User: The target is a DUF2314 domain-containing protein from Sphingomonas.

Target sequence: MPCLFALALCAMAPVLPAQAKKHDPIVDIAKGKPEMAAAIRKARAGLPGFWQRAAAPGPGESYFLIKFDLVPGEVDEYIWAQVITRAGGATTARLVNRPRAPGYAKGQEVQVTDAQVIDWSYVKDDVRVMGAETTRALLAMVPPAEAAALRRSHGWD

Starting minibinder: MIEFDEEEADRIEAEFDARIESLMKERGAEPEDESEIALEAFREMIRERPMNFMTFPLLSSRIFRR

Folding the sequences together gives this model.
């Protein structure tokens, strides 16, 4: 009767929202802001390395943040959160921005999947911001003198 | 040294939101214009005072809105 055990496993299927499969927002961003979409792709490619650093921080490494799509498929809100724990490709993070979406608050812990993440950052040697590819792309949208000053303040000479 | 000051970030976010709302009203702007208006508000704020870029433009989703 091995088929009965297979049916029992199917009865434990995940919640309906996980089955609904949310649209990846990078397609919409690429239409209007191709340089930002390129930054997001680069950030996502670096995400495995970021997780390795966040799991075992070295001296002077701090402020491990992810930027992610807070409510996929509903409100286009991207927000920063501090990584608290990670297991099995699922991350618990604490919101460090004031969210606009109803039902959320700054300081709230939320569950984040890797598919929601569009950027990451951490501070190295207490003075240099690692990652932050969407921040780097945004500096191209501001006047050069301000961009140069902000690059210096982030250790990006 | 880089420090993430949550209280200062809250003040900056509130000012940023207020500027966006003011600009949106002034121009009769539509929701799809919000990301460009948010970028304009960001430019105004960085010109007025130094700030940690991690604190302000990355703390708001409004610049990336389509």
């Amino acid at each position: 009767m091995p088929c009965l055990f297979a049916l029992a496993l199917c009865a434990m299927a995940p919640v309906l929202p996980a089955q609904a499969k949310k649209h990846d927002p990078i397609v919409d961003i690429a239409k209007g802001k191709p340089e930002m979409a390129a930054a997001i792709r680069k950030a996502r490619a670096g995400l495995p390395g970021f997780w390795q650093r966040a799991a075992a921080p070295g001296p002077g490494e701090s402020y491990f943040l992810i930027k992610f799509d807070l409510v996929p498929g509903e409100v286009d809100e991207y927000i920063w959160a501090q990584v608290i724990t990670r297991a099995g490709g699922a991350t618990t993070a604490r919101l460090v921005n004031r969210p606009r979406a109803p039902g959320y608050a700054k300081g709230q812990e939320v569950q984040v999947t890797d598919a929601q993440v569009i950027d990451w950052s951490y501070v190295k040697d207490d003075v240099r911001v690692m990652g932050a590819e969407t921040t780097r792309a945004l500096l191209a949208m501001v006047p050069p003198a301000e961009a140069a000053a902000l690059r210096r303040s982030h250790g990006w000479d | 040294m880089i420090e993430f000051d949550e209280e200062e970030a809250d003040r900056i976010e509130a000012e940023f939101d207020a500027r966006i709302e003011s600009l949106m009203k002034e121009r009769g702007a539509e929701p799809e214009d919000e990301s460009e208006i948010a970028l304009e508000a960001f430019r105004e704020m960085i010109r007025e005072r130094p700030m940690n870029f991690m604190t302000f433009p990355l703390l708001s989703s409004r610049i990336f809105r389509r």

Model: All structures and outcomes here are computed predictions, untested by experiment.

User: Is the binder mutant Leu39→Glu/Phe42→Tyr neutral for binding?

Model: No, it's predicted to be detrimental. In binder helix 2, Leu39 rests against target Met141 and Phe42 against Val142. The mutant has no reliable pose, perhaps because polar groups suit this greasy patch poorly.

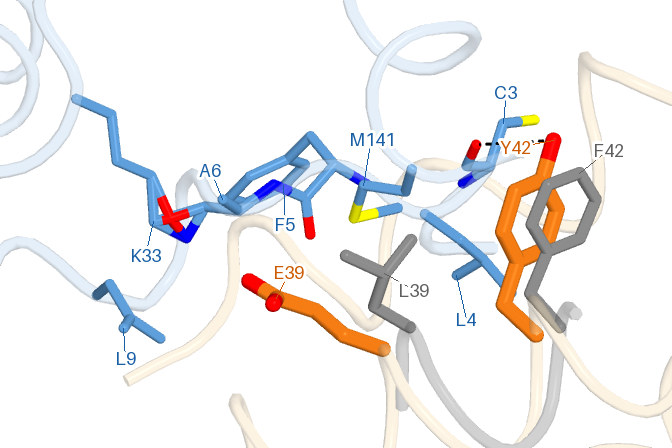
Leu39→Glu/Phe42→Tyr with target Lys33 and Met141; old side chains are gray, new ones orange and target residues blue. The close-ups each come from a single predicted structure, whose polar contacts are dashed; the text follows the consensus of the predictions, so the two can differ.

User: Say we make Asp17→Glu/Leu59→Met. Gain, loss or no real change?

Model: No real change is predicted, so the starting design stays. In helix 1, the longer Glu17 trades a salt bridge with target Arg98 for one with Arg100. In helix 3, position 59 loses target Asn97, while Phe56 picks up target His154, possibly compensating.

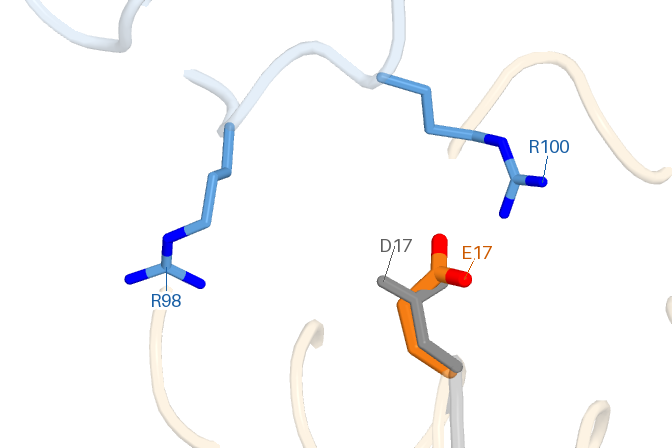
Asp17→Glu with target Arg98 and Arg100.

User: Glu3→Thr/Ile46→Leu would impair recognition. True?

Model: Not true; predicted recognition improves, and both substitutions carry forward. Loop position 3 still only grazes target Tyr63. Leu46 keeps target Glu146 but releases Val142, while binder Phe42 gains target Leu139 and binder Arg43 gains Val142 and a salt bridge to Glu146. Helix 2 may sit better, though neither substitution can be credited alone.

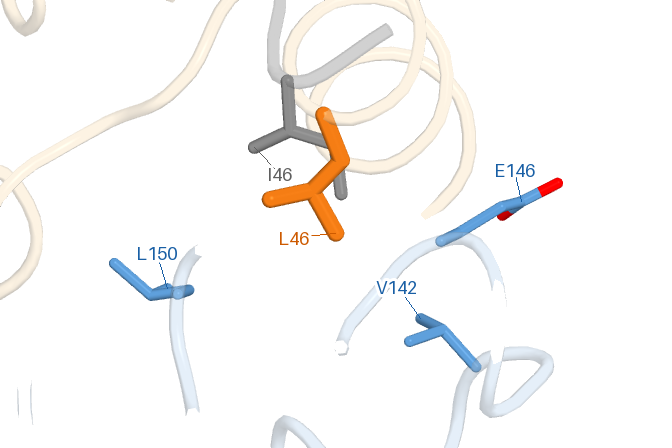
Ile46→Leu with target Val142, Glu146 and Leu150.

User: Would Phe42→Tyr/Leu46→Gln leave binding unaffected?

Model: No, predicted binding drops sharply. Phe42 lies against target Leu138, Leu139 and Val142, and Leu46 against Glu146. The mutant cannot be placed confidently; burying a hydroxyl and an amide there may be costly.

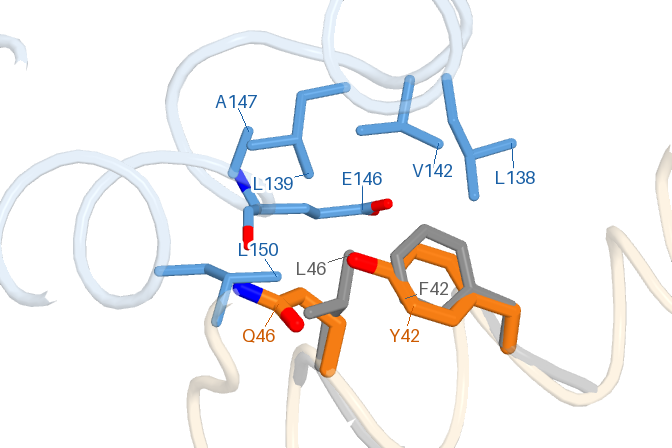
Phe42→Tyr/Leu46→Gln, overlaid on the earlier pose, with target Leu138, Leu139, Val142 and Glu146.

User: What's the verdict on Asn52→Ile/Pro57→Met?

Model: Unfavorable: much weaker predicted binding. Loop residue Asn52 brushes target Leu150, Ser153 and His154, whereas Ile52 finds no steady partner. In helix 3, Met57 keeps target Trp80, adds a backbone hydrogen bond to it and trades Asn97 for Thr135. The binder shifts, and its Phe42 loses both target leucines.

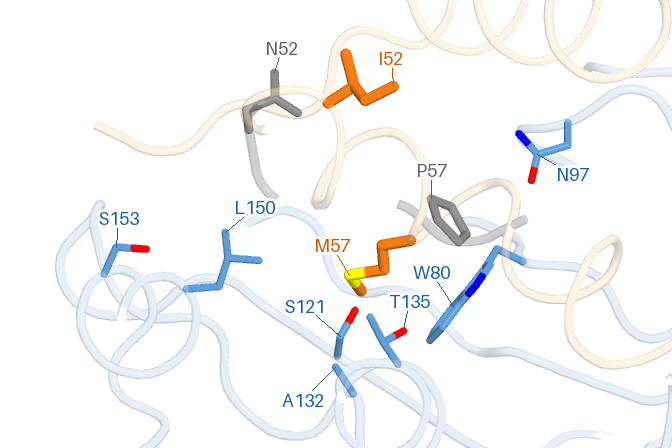
Asn52→Ile/Pro57→Met with target Trp80, Thr135, Leu150 and Ser153.

User: Is Asn52→Met/Arg66→His worse than the best design so far?

Model: Yes, it's predicted to be far worse, with no dependable pose. Asn52 makes only light contacts, and the terminal Arg66 just skims target Asp28 and Asp76, so contacts don't explain a loss this large.

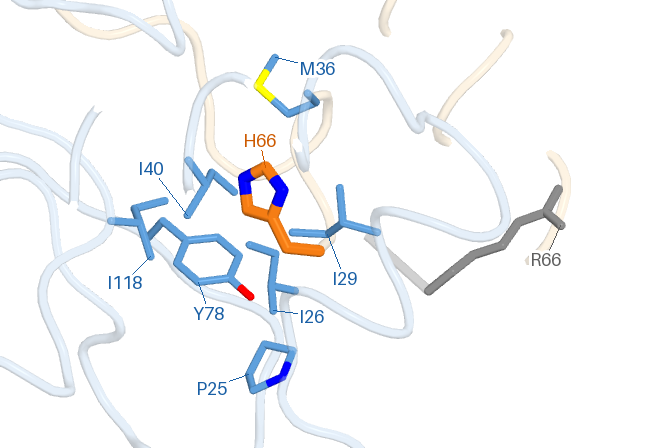
Arg66→His, overlaid on the earlier pose, with target Ile26, Ile29 and Tyr78.

User: Is Arg43→Leu/Pro57→Phe a neutral change?

Model: No, it's modelled as detrimental. Leu43 keeps target Pro143 but cannot form arginine's salt bridge to Glu146. Phe57 meets target Leu65 and Trp80, yet the pose shifts and helix 1 loses contacts with target Lys106.

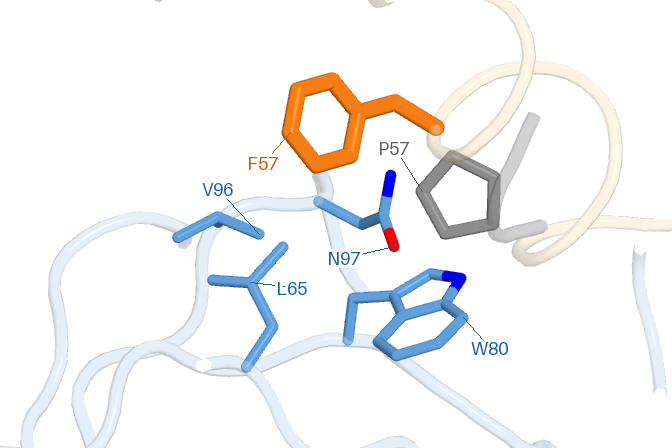
Pro57→Phe with target Leu65, Trp80 and Asn97.

User: Suppose we introduce Glu36→Trp/Asn52→Val. Gain, loss or neither?

Model: A large predicted loss, with no trustworthy pose. Glu36, in helix 2, has no steady contact to lose. All three hydrophobic replacements of Asn52 fare badly, so it may help shape the binder's loop, though each comes with another substitution.

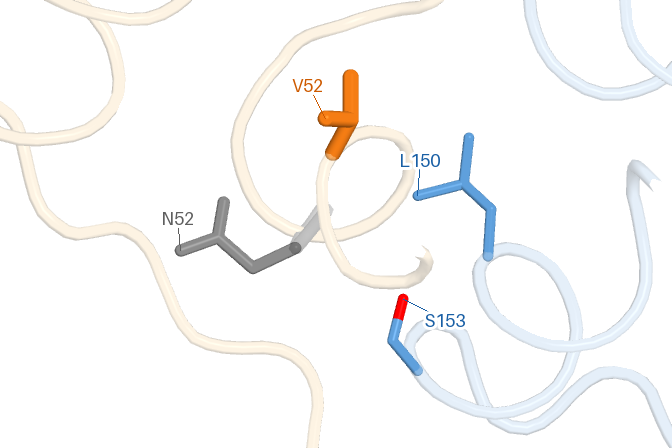
Asn52→Val, overlaid on the earlier pose, with target Leu150 and Ser153.

User: Asp10→Ile/Arg62→Gln would impair recognition. True?

Model: True, predicted recognition suffers greatly. Ile10 forfeits helix 1's salt bridge to target Lys106. In helix 3, Gln62 removes a positive charge beside target Arg100 but now scarcely reaches it, and the binder shifts.

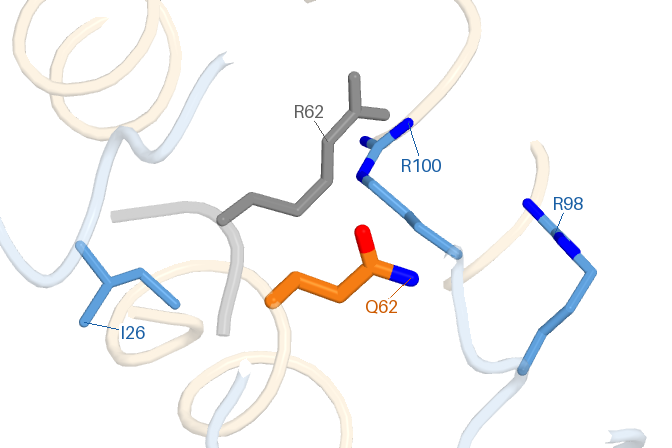
Arg62→Gln with target Ile26, Arg98 and Arg100, the old binder overlaid on the new pose.

User: Would Glu7→Tyr/Pro57→Phe leave binding unaffected?

Model: No, binding is expected to drop. Tyr7 loses a glancing contact with target Lys106. Phe57 keeps target Trp80 and adds Leu65, Ser121, Ala132 and Thr135, but binder Glu6, Asp10 and Phe42 lose contacts. The bulky ring may fit at their expense.

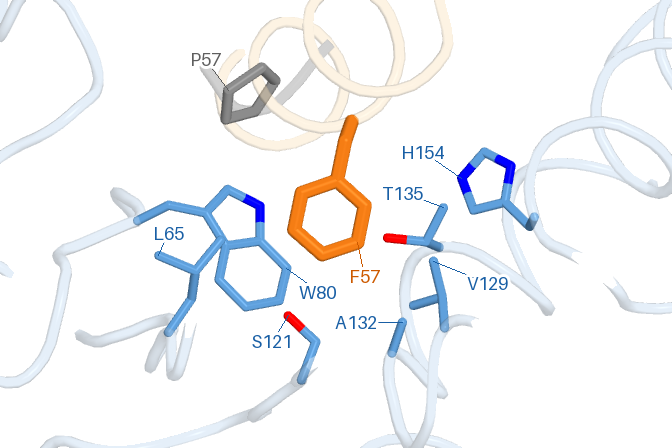
Pro57→Phe with target Leu65, Trp80 and Thr135, the old binder overlaid on the new pose.

User: What's the verdict on Arg62→Asp/Ile63→Met?

Model: Unfavorable: far weaker computed binding. Asp62 leaves target Arg100 for a salt bridge with Lys67, and position 63 moves from hydrophobic target Leu138 to Glu77. The shifted pose also pulls binder Phe42 off Leu138, which may outweigh the new charge pairing.

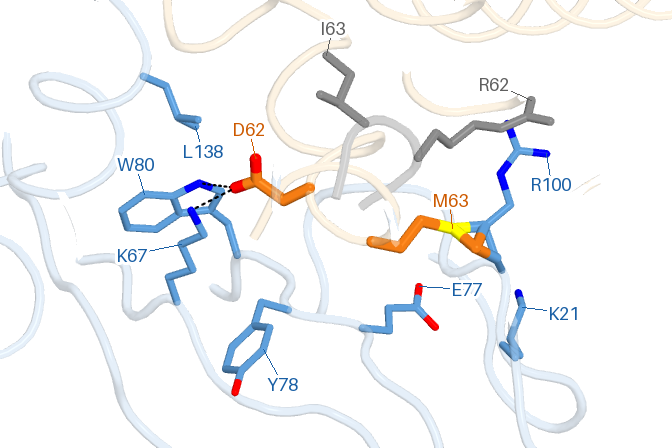
Arg62→Asp/Ile63→Met with target Lys67, Glu77, Arg100 and Leu138, the old binder overlaid on the new pose.

User: Is Leu39→Glu/Leu58→Lys worse than the best design so far?

Model: Yes, it's predicted to be worse. Leu39 grazes target Leu138 and Val142, and Leu58 rests on Asn97. Their replacements form salt bridges with target Lys33 and Glu77 respectively, but binder Arg43 loses its own and Phe42 loses target Leu139. The new charges may not repay the cost of shedding water.

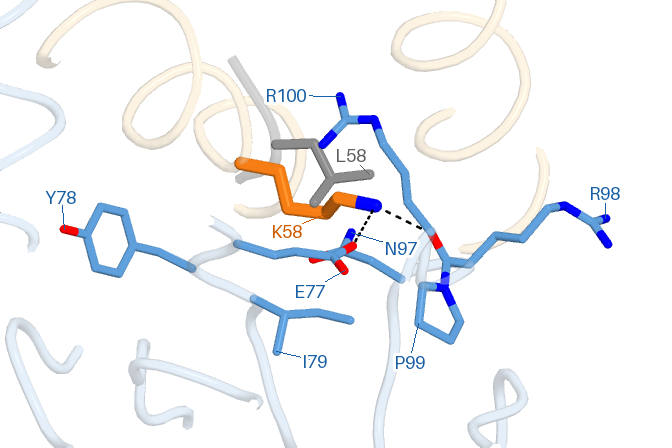
Leu58→Lys with target Glu77, Ile79, Asn97 and Arg98.

User: Is Met51→Lys/Arg62→Ala neutral?

Model: No, it's predicted to be strongly detrimental. Loop position 51 loses faint contacts with target Leu150 and Ser153, Ala62 loses target Arg100, and the pose moves. Three different replacements now suggest that Arg62's packing matters despite the like charge, although none isolates it.

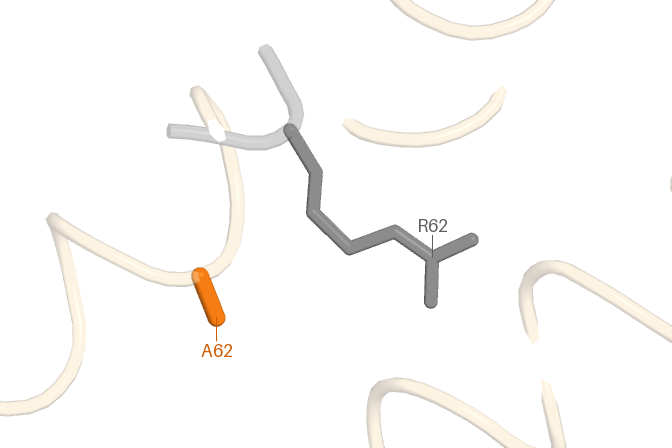
Arg62→Ala, the old binder overlaid on the new pose, with no target residue near enough to draw.

User: Say we build Met1→Ile/Asp10→Val. Gain, loss or no real change?

Model: A large predicted loss, without a reliable pose. Met1 only brushes target Asp126 and Val127, so the likelier cause is that valine, like isoleucine, cannot replace Asp10's salt bridge to target Lys106.

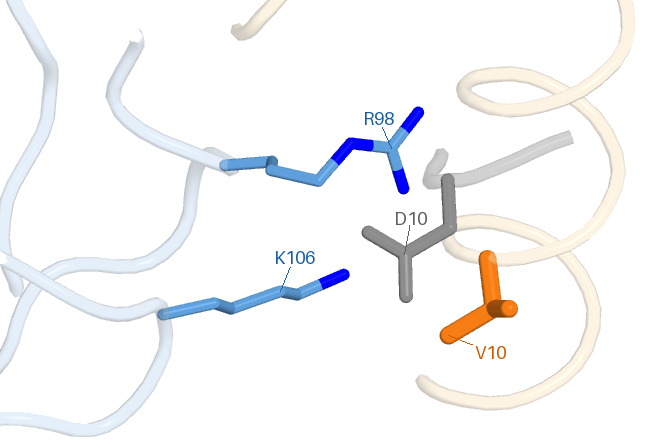
Asp10→Val with target Arg98 and Lys106.

User: Phe53→Tyr/Arg66→His would impair recognition. True?

Model: True, modelled recognition is severely impaired. In helix 3, Tyr53 keeps target Val129 and His154, adds Leu65 and Val123, and hydrogen-bonds to Ser121. His66 still skims target Asp76. However, binder Phe42 loses target Leu138 and Leu139, possibly outweighing the local gains.

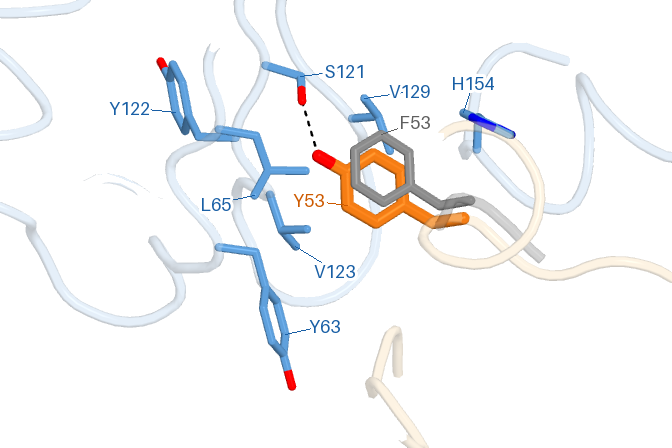
Phe53→Tyr with target Leu65, Ser121, Val129 and His154.

User: Would Phe53→Pro/Pro57→Met leave binding unaffected?

Model: No, predicted binding rises greatly, and both substitutions are kept. Pro53 leaves target Val129 to sit against Ser153 and His154, with a backbone hydrogen bond to the latter. Met57 nestles among target Trp80, Ala132, Thr135 and His154, and its backbone, which has the NH proline lacks, hydrogen-bonds to Trp80. The pose shifts, costing binder Arg43 its salt bridge and Phe42 its contact with target Leu139, so neither appears indispensable. Because Met57 fares badly alongside Ile52, its value probably depends on its neighbors.

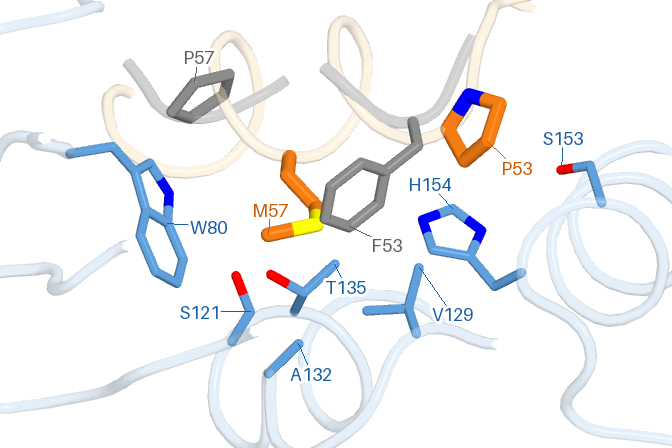
Phe53→Pro/Pro57→Met with target Trp80, Thr135, Ser153 and His154, the old binder overlaid on the new pose.

User: Which design is best overall?

Model: The one carrying Glu3→Thr/Ile46→Leu/Phe53→Pro/Pro57→Met. It is predicted to bind far better than the start, with a confidently modelled interface.

Final sequence: MITFDEEEADRIEAEFDARIESLMKERGAEPEDESEIALEAFREMLRERPMNPMTFMLLSSRIFRR

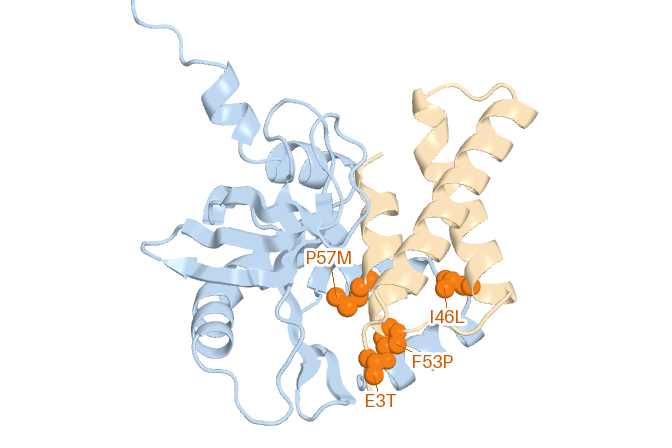
The final complex, target pale blue and binder pale orange, with substituted side chains as orange spheres.

User: What does this target want from a binder?

Model: The predictions favor hydrophobic Ile2 and Phe4 against target Val123, Val127, Tyr63 and Val96, followed by an acidic helix 1. There, Glu6 pairs with target Arg94, Asp10 pairs with Arg98 and Lys106, and Glu13 hydrogen-bonds to Asn97.

They also favor nonpolar binder side chains at 46, 56, 63 and 64, covering target Leu138, Leu139, Val142 and Leu150. In helix 3, they prefer Pro53 beside target His154 together with Met57 against Trp80, with Leu58 alongside.

Substitutions come in pairs here, so individual blame is uncertain. Still, the predictions argue against hydrophobic replacements for binder Asp10 or Asn52, added polarity at 39, 42 or 46, phenylalanine at 57, and replacing Arg62. New local contacts often come with losses elsewhere, so judge each substitution across the whole interface.